# Redesigning a minibinder for a Gaiella cupin domain-containing protein

The target was a cupin domain-containing protein from Gaiella sp.

Target sequence: MDVVDLITLEGRGPAWGAASEELNATLLVWREGEGQPDHVNEERDVALVALEGSGLLVVDGDEHALAAGTLAIVPRGANRSVVAGPDGLRCLTVHRRRGGLGLGDFRGARAGEQGGRG

Starting minibinder: NNGRLYTISEIIKIIKEKKEYVKGKDKDATEILKDFLKLAKDMKRKGVSLKEKKKKIKEFIEEQKNKYSGSEDTHEKLELPFESEKYIKD

Backbone model:
């Protein structure tokens, strides 16, 4: 279990991340003009919480100002982009974990090893 | 992970399988795993220490985070490097 201070973490871009079985969380720290180009997440809703700074979120052509305390839940299938404003943007994203890219979850190991209940 | 440790040879095998798994599905993940495979093979060939393997993997992770600074799922795509640094053994 991770308990972190998202305000004081240092870094740029994907500054921090954590996952559970169900969730993937990422802290994104962008300077002015950085962010995400237009893209679509076909399978997962994304919660985005602006923590510091400012930015512009565009969802299917609709513009939404981001400031500290702004929450947006961007539904799967929507086109979205984000650009950080003059003071940068620090934000948290959370979405469902994709899985399958770790050391312990390949081959039949999960099916035979601990697939029962311990 | 349940605390199991992995040799560099085991990690190389897993990288190859995960690279094949994402091939054609995720361009960035494919490139990350391709580059991580190069690093892992080089460290095995040179016989570097465990401490050096961990250091090199940490450096690799930071390089990829900078390269993919706009992606909300960069840490997710780097799960294998992160876990390798944590659980590698001689």
């Amino acid at each position: 279990m991770d308990v972190v201070d998202l305000i004081t973490l240092e870094g740029r871009g994907p500054a921090w991340g954590a996952a559970s079985e169900e969730l993937n969380a990422t802290l994104l720290v962008w300077r002015e003009g950085e962010g995400q180009p237009d893209h679509v997440n076909e399978e997962r809703d994304v919660a985005l919480v602006a923590l510091e700074g400012s930015g512009l979120l565009v969802v299917d052509g609709d513009e939404h100002a981001l400031a500290a305390g702004t929450l947006a839940i961007v539904p799967r299938g929507a086109n979205r982009s984000v650009v950080a404003g003059p003071d940068g943007l620090r934000c948290l994203t959370v979405h469902r974990r994709r899985g399958g890219l770790g050391l312990g979850d390949f081959r039949g190991a999960r099916a035979g090893e601990q697939g029962g209940r311990g | 992970n349940n605390g199991r440790l992995y040799t560099i040879s085991e990690i190389i095998k897993i990288i190859k399988e995960k690279k094949e798994y994402v091939k054609g599905k995720d361009k960035d993940a494919t490139e990350i795993l391709k580059d991580f495979l190069k690093l892992a093979k080089d460290m095995k060939r040179k016989g570097v220490s465990l401490k050096e393997k961990k250091k090199k993997i940490k450096e690799f992770i930071e390089e990829q985070k900078n390269k993919y600074s706009g992606s909300e799922d960069t840490h997710e795509k780097l799960e294998l490097p992160f876990e390798s640094e944590k659980y590698i053994k001689d």

All structures and effects described here are predictions from a structural model, plausible but untested by experiment.

## Trial 1: K65E + E76K

Binder Lys65, in helix 3, rested against target Pro14. Glu76, in helix 4, formed salt bridges with target Arg44 and Arg98 and touched Asn24. Reversing both charges was predicted to diminish binding greatly, and no reliable pose emerged. A lysine facing arginines was a likely cause, though Glu65 may have contributed. The starting design remained the template, the best design so far and the basis for the next trial.

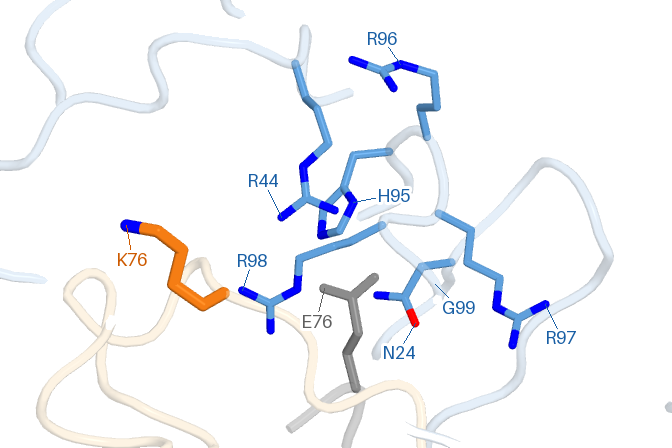
E76K near target Asn24, Arg44 and Arg98, with the old side chain gray, the new one orange and target residues blue. Here and below, any dashes link polar atoms that lie close in one sampled model; only those that persist from model to model count as bonds in the text.

## Trial 2: K56R

Lys56, in the binder's helix 3, had no lasting contact with the target. Its replacement left predicted binding essentially unchanged and was not kept. Arginine also stayed clear of the target, and the loss of a salt bridge between binder Lys18 and target Asp105 seemed to matter little.

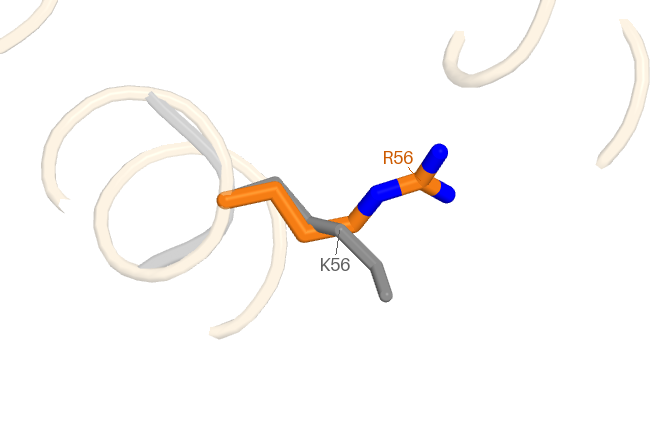
K56R, with no target residue near enough to draw.

## Trial 3: K65R + E72L

Binder Lys65 touched target Pro14, while Glu72, in the loop before helix 4, hydrogen-bonded to target Thr26 and Gln36 and lay against Val46. The pair was computed to be highly unfavorable, with no dependable pose. Arginine preserved the charge at 65, so suspicion fell mainly on leucine, whose side chain cannot form hydrogen bonds.

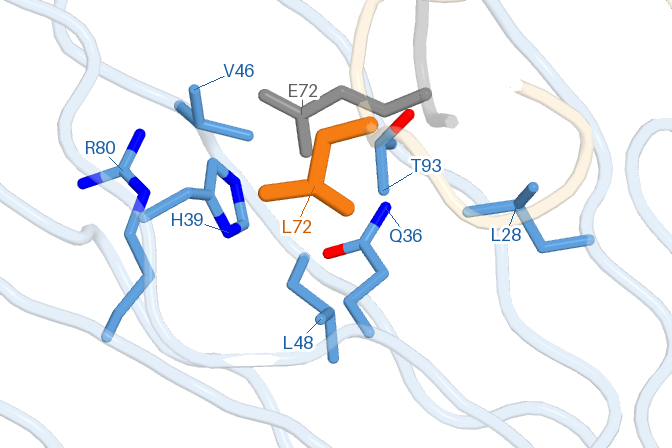
E72L among target Gln36, Val46, Arg80 and Thr93.

## Trial 4: T74L + L80A

In the binder's helix 4, Thr74 touched target Pro14. Leu80 leaned on target Leu103 and shared a backbone hydrogen bond with Leu101. These replacements were predicted to boost binding, and the variant became the template.

Leu74 still met Pro14, and Ala80 kept the backbone bond while giving up the Leu103 contact. Binder Glu72 also gained a salt bridge with target Arg80. Leucine may have suited the nonpolar proline ring, or alanine may have let the helix settle better. This trial could not separate the two.

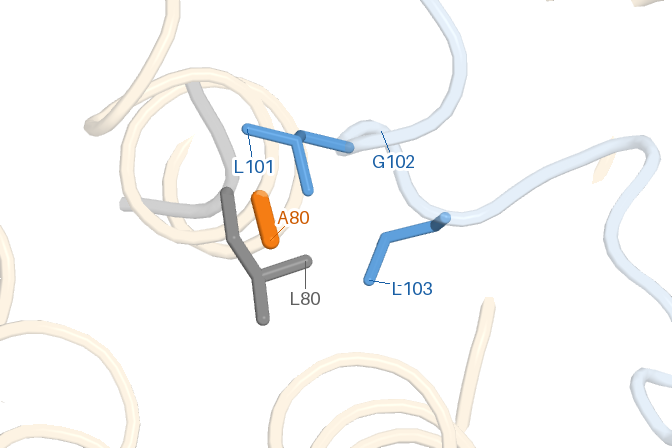
L80A beside target Leu101, Gly102 and Leu103.

## Trial 5: H75F + E79Q

Binder His75 hydrogen-bonded to the backbone of target Gly17. Glu79, one helical turn along, paired with target Arg97 and contacted Leu101 and Gly102. Predicted binding fell steeply, and the variant could not be placed with confidence. Phenylalanine lacks histidine's polar nitrogens and glutamine lacks glutamate's charge, so either loss could have been responsible.

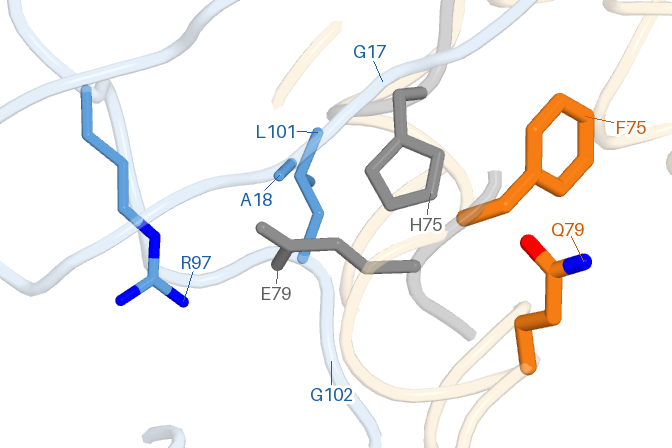
H75F and E79Q near target Gly17, Ala18, Arg97 and Leu101.

## Trial 6: K18L + F82K

Lys18, in the binder's helix 1, hydrogen-bonded to the backbone of target Gly100 and Gly102 and lay against Leu101 and Phe106. Binder Phe82 had no persistent target contact. The combination was computed to be favorable and was carried forward.

Leu18 lost the hydrogen bonds but kept both hydrophobic partners, while Lys82 stayed off the target. Binder His75 and Glu76 gained hydrogen bonds to target Asn24. Leucine plausibly fitted its greasy neighbors better, although a more polar surface at 82 could also have helped.

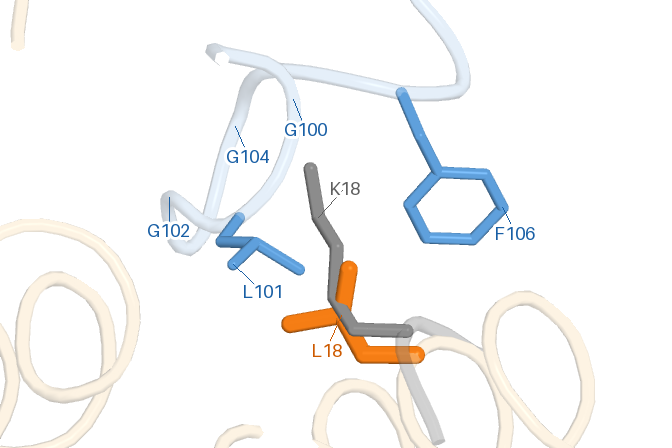
K18L beside target Gly100, Leu101, Gly102 and Phe106.

## Trial 7: E72K + A80V

By now binder Glu72 sat against target Val46, Thr93 and His95, bonding with Thr26, Gln36 and Arg80. Binder Ala80 contacted target Leu101 and Leu103. The replacements were predicted to diminish binding severely and gave no trustworthy pose. Lysine would have faced the like charge of target Arg80, and branched valine may have crowded the backbone bond to Leu101.

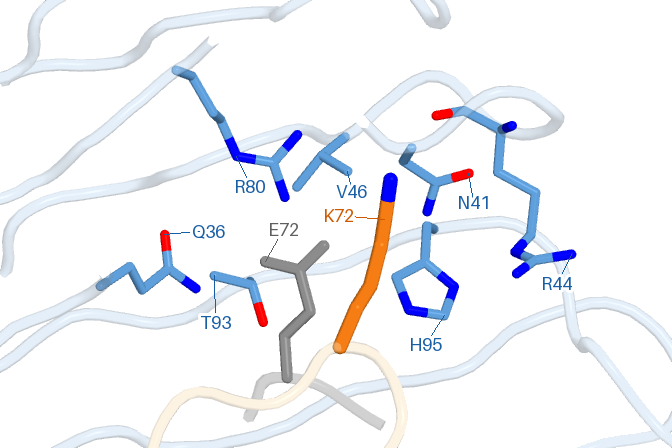
E72K among target Gln36, Val46, Arg80 and His95.

## Trial 8: E76M + S84D

Binder Glu76 formed a salt bridge with target Arg97 and hydrogen bonds with Asn24 and the backbone of Arg98 and Gly99. Binder Ser84 only grazed target Leu103. The computed effect was strongly unfavorable, with the pose left uncertain. Methionine could not replace those polar bonds, and aspartate may have been a poor neighbor for Leu103.

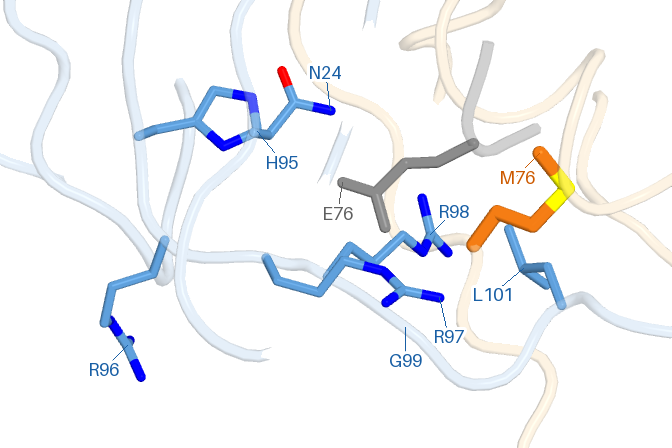
E76M near target Asn24, Arg97, Arg98 and Gly99.

## Trial 9: L18R + E79R

Binder Leu18 nestled against target Leu101 and Phe106. Glu79 paired with target Arg97, though it also lay near the negative Asp105. Two arginines here were predicted to diminish binding, and the template stood.

Arg18 kept the hydrophobic contacts and added hydrogen bonds to the backbone of target Gly100, Gly102 and Leu103. Arg79, however, put a positive charge beside Arg97 and lost touch with Leu101, which probably outweighed any gain.

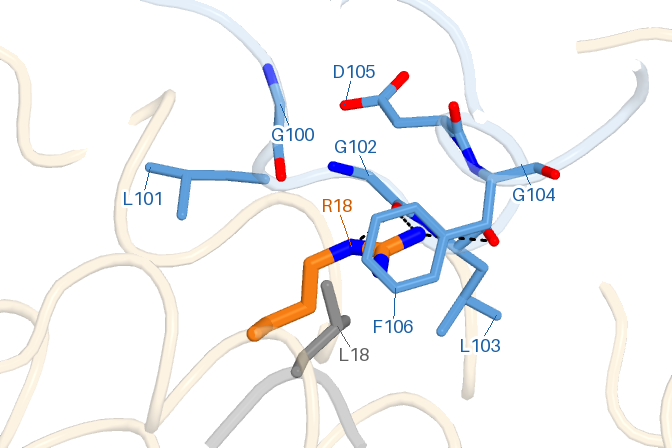
L18R along the target segment from Gly100 to Phe106.

## Trial 10: E17Y

Glu17, in the binder's helix 1, lay against target Phe106. This single replacement was predicted to boost binding and joined the template.

Tyr17 met the same phenylalanine, which also gained a contact with binder Lys13 and lost one with Leu18. An aromatic ring likely offered Phe106 a broader, less polar surface than glutamate had.

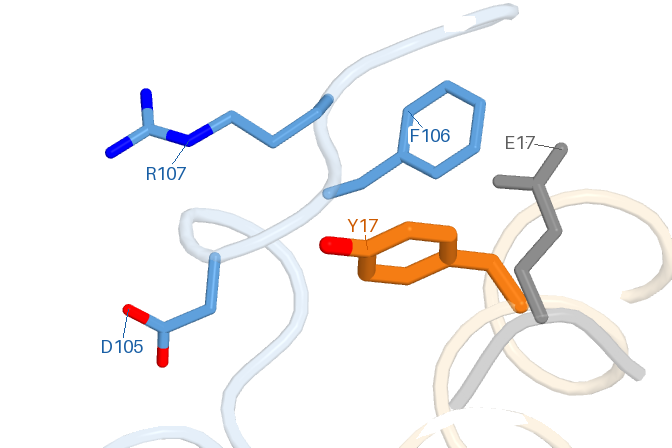
E17Y beside target Asp105, Phe106 and Arg107.

## Trial 11: L74V + E76D

Binder Leu74 covered target Pro14, and Glu76 reached target Asn24 and the stretch from Arg97 to Gly99. Shortening both side chains was computed to be very unfavorable.

The pose shifted. Val74 still touched Pro14 and Asp76 still bonded to Asn24, but the Arg97 salt bridge and the bonds to the target backbone disappeared. Binder His75 also let go of target Ala18. Aspartate apparently lacked the reach to hold all of glutamate's partners at once.

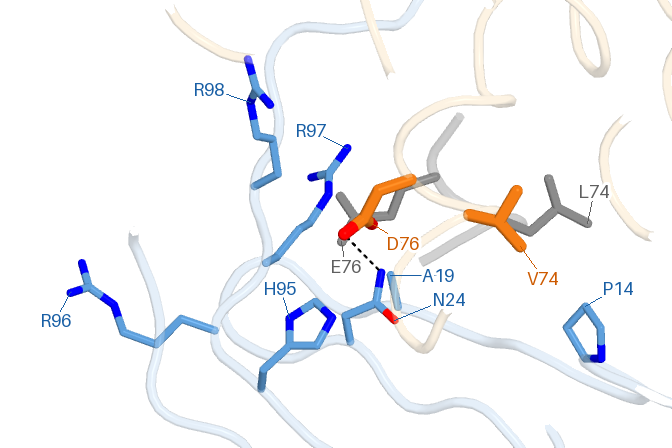
L74V and E76D with target Pro14, Asn24, Arg97 and Arg98.

## Trial 12: S71D + A80E

Binder Ser71, a loop residue, brushed target Pro14, Thr26 and Leu28. Binder Ala80 fitted against target Gly102 and Leu103 while bonding to Leu101. A large drop in binding was predicted, and no pose was convincing. Both replacements brought charge into mostly nonpolar surroundings, and glutamate may also have been too bulky.

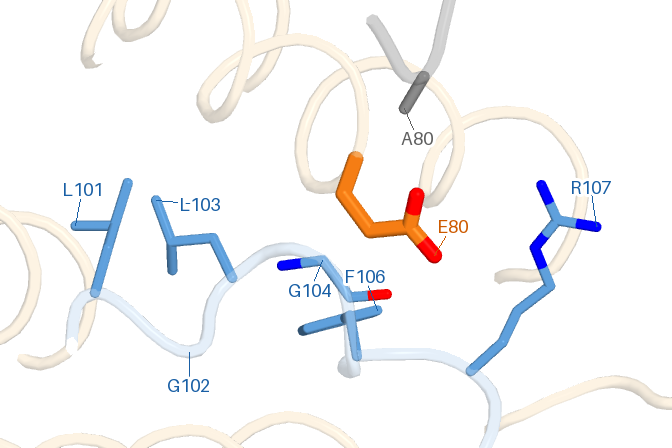
A80E near target Leu101, Gly102, Leu103 and Phe106.

## Trial 13: L74R + E79D

The binder's Leu74 touched target Pro14, and its Glu79 spanned target Arg97, Leu101 and Gly102. This pair was computed to be deeply unfavorable and found no secure placement. Arginine may have matched the proline poorly, or aspartate, despite keeping the charge, may have fallen short of Arg97.

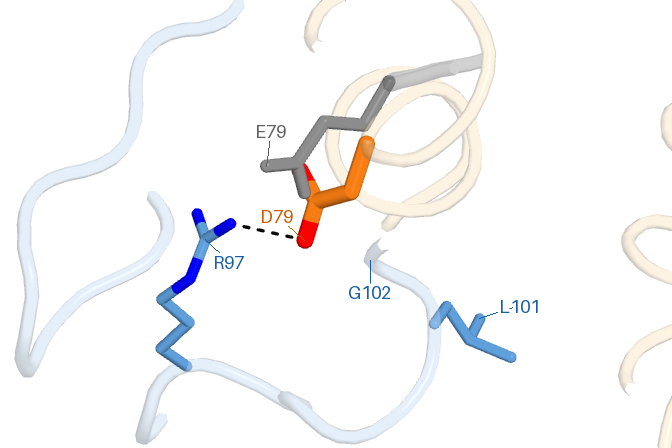
E79D near target Arg97, Leu101 and Gly102.

## Trial 14: A80L

Binder Ala80 lay close to target Gly102 and Leu103, with its backbone bonded to Leu101. Restoring the original leucine was predicted to diminish binding sharply.

Leu80 kept the backbone bond and the Leu103 contact but no longer touched Gly102. Binder Lys13 lost target Phe106, and binder Asp73 lost its salt bridge with target Arg98. This lone replacement suggested that a small side chain lets the target segment lie snugly, consistent with the valine and glutamate variants and with alanine having helped in trial 4.

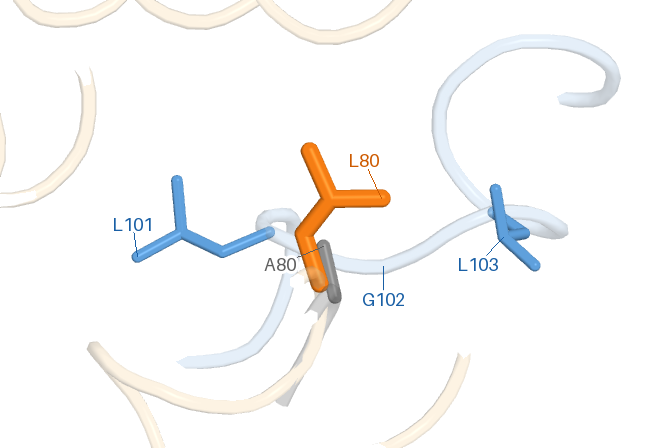
A80L against target Leu101, Gly102 and Leu103.

## Trial 15: H75F + E76D

Binder His75 lay on target Gly17 and Ala18 and hydrogen-bonded to Ala18, Asn24 and Thr26. Its neighbor Glu76 linked target Asn24 to the Arg97 loop. The result was computed to be markedly unfavorable.

The binder adopted a different pose, in which Phe75 had no stable target contact and Asp76 retained only the Arg97 salt bridge. Losing the hydrogen bonds of both residues probably unseated the start of helix 4.

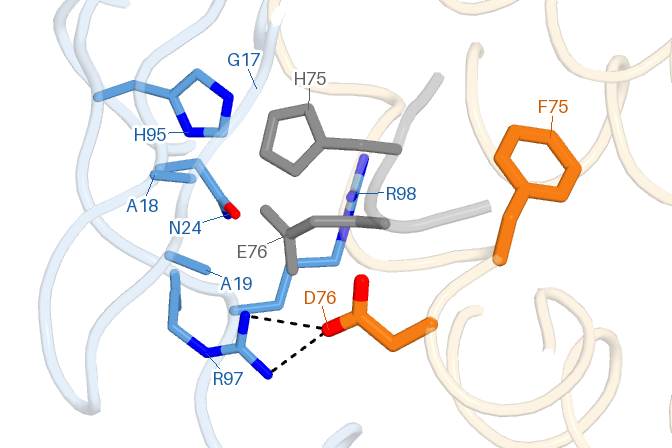
H75F and E76D near target Gly17, Ala18, Asn24 and Arg97.

## Trial 16: E72Q + E79K

Binder Glu72 and Glu79 formed salt bridges with target Arg80 and Arg97, respectively. Replacing both was predicted to diminish binding heavily.

The pose moved, leaving Gln72 only faintly in touch with target Gln36, Val46 and Thr93. Lys79 gained a salt bridge with target Asp105 but faced the like charge of Arg97. The new pairing apparently could not make up for the lost ones.

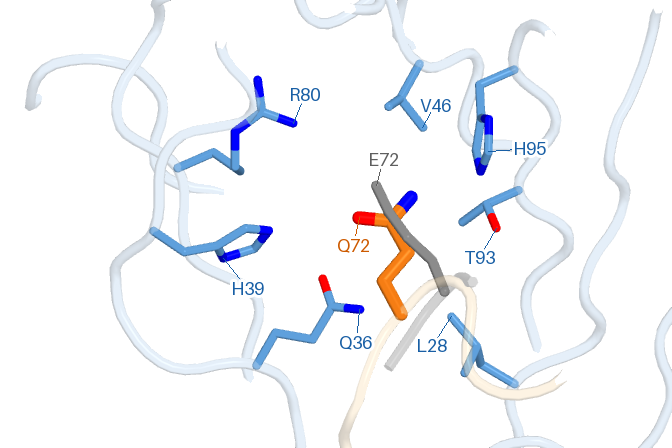
E72Q among target Gln36, Val46, Arg80 and Thr93.

## The final design

The best design was the template from trial 10, carrying E17Y + K18L + T74L + L80A + F82K. It was predicted to bind far better than the starting design, with a confidently modelled interface.

Final sequence: NNGRLYTISEIIKIIKYLKEYVKGKDKDATEILKDFLKLAKDMKRKGVSLKEKKKKIKEFIEEQKNKYSGSEDLHEKLEAPKESEKYIKD

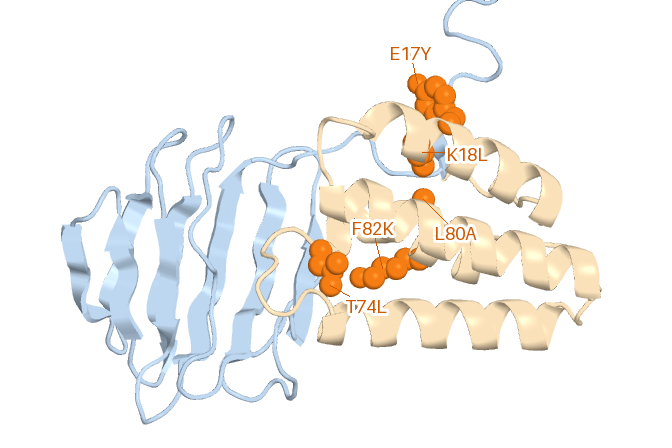
The final complex, with the target pale blue, the binder pale orange and side chains that differ from the start as orange spheres.

## What this target wants from a binder

The predictions favored a polar core in and just before the binder's helix 4. Glu72 paired with target Arg80 and Gln36, and His75 hydrogen-bonded to target Ala18, Asn24 and Thr26. Glu76 and Glu79 engaged target Arg97, with Glu76 also holding Asn24 and the loop backbone. Every variant that shortened, neutralized or reversed one of these glutamates, or put phenylalanine at 75, was computed to be unfavorable. Each carried a second replacement, so individual blame remained an inference.

Around that core, the predictions favored nonpolar cover for target Leu101, Leu103 and Phe106, supplied by binder Leu18, Ile14 and Tyr17, along with Leu74 on target Pro14. The clearest evidence, from single replacements, supported an aromatic ring at binder position 17 and a small side chain at 80, where the backbone bonded to target Leu101. The changes the predictions argued against most consistently were added bulk at 80 and positive charges facing the target's arginines.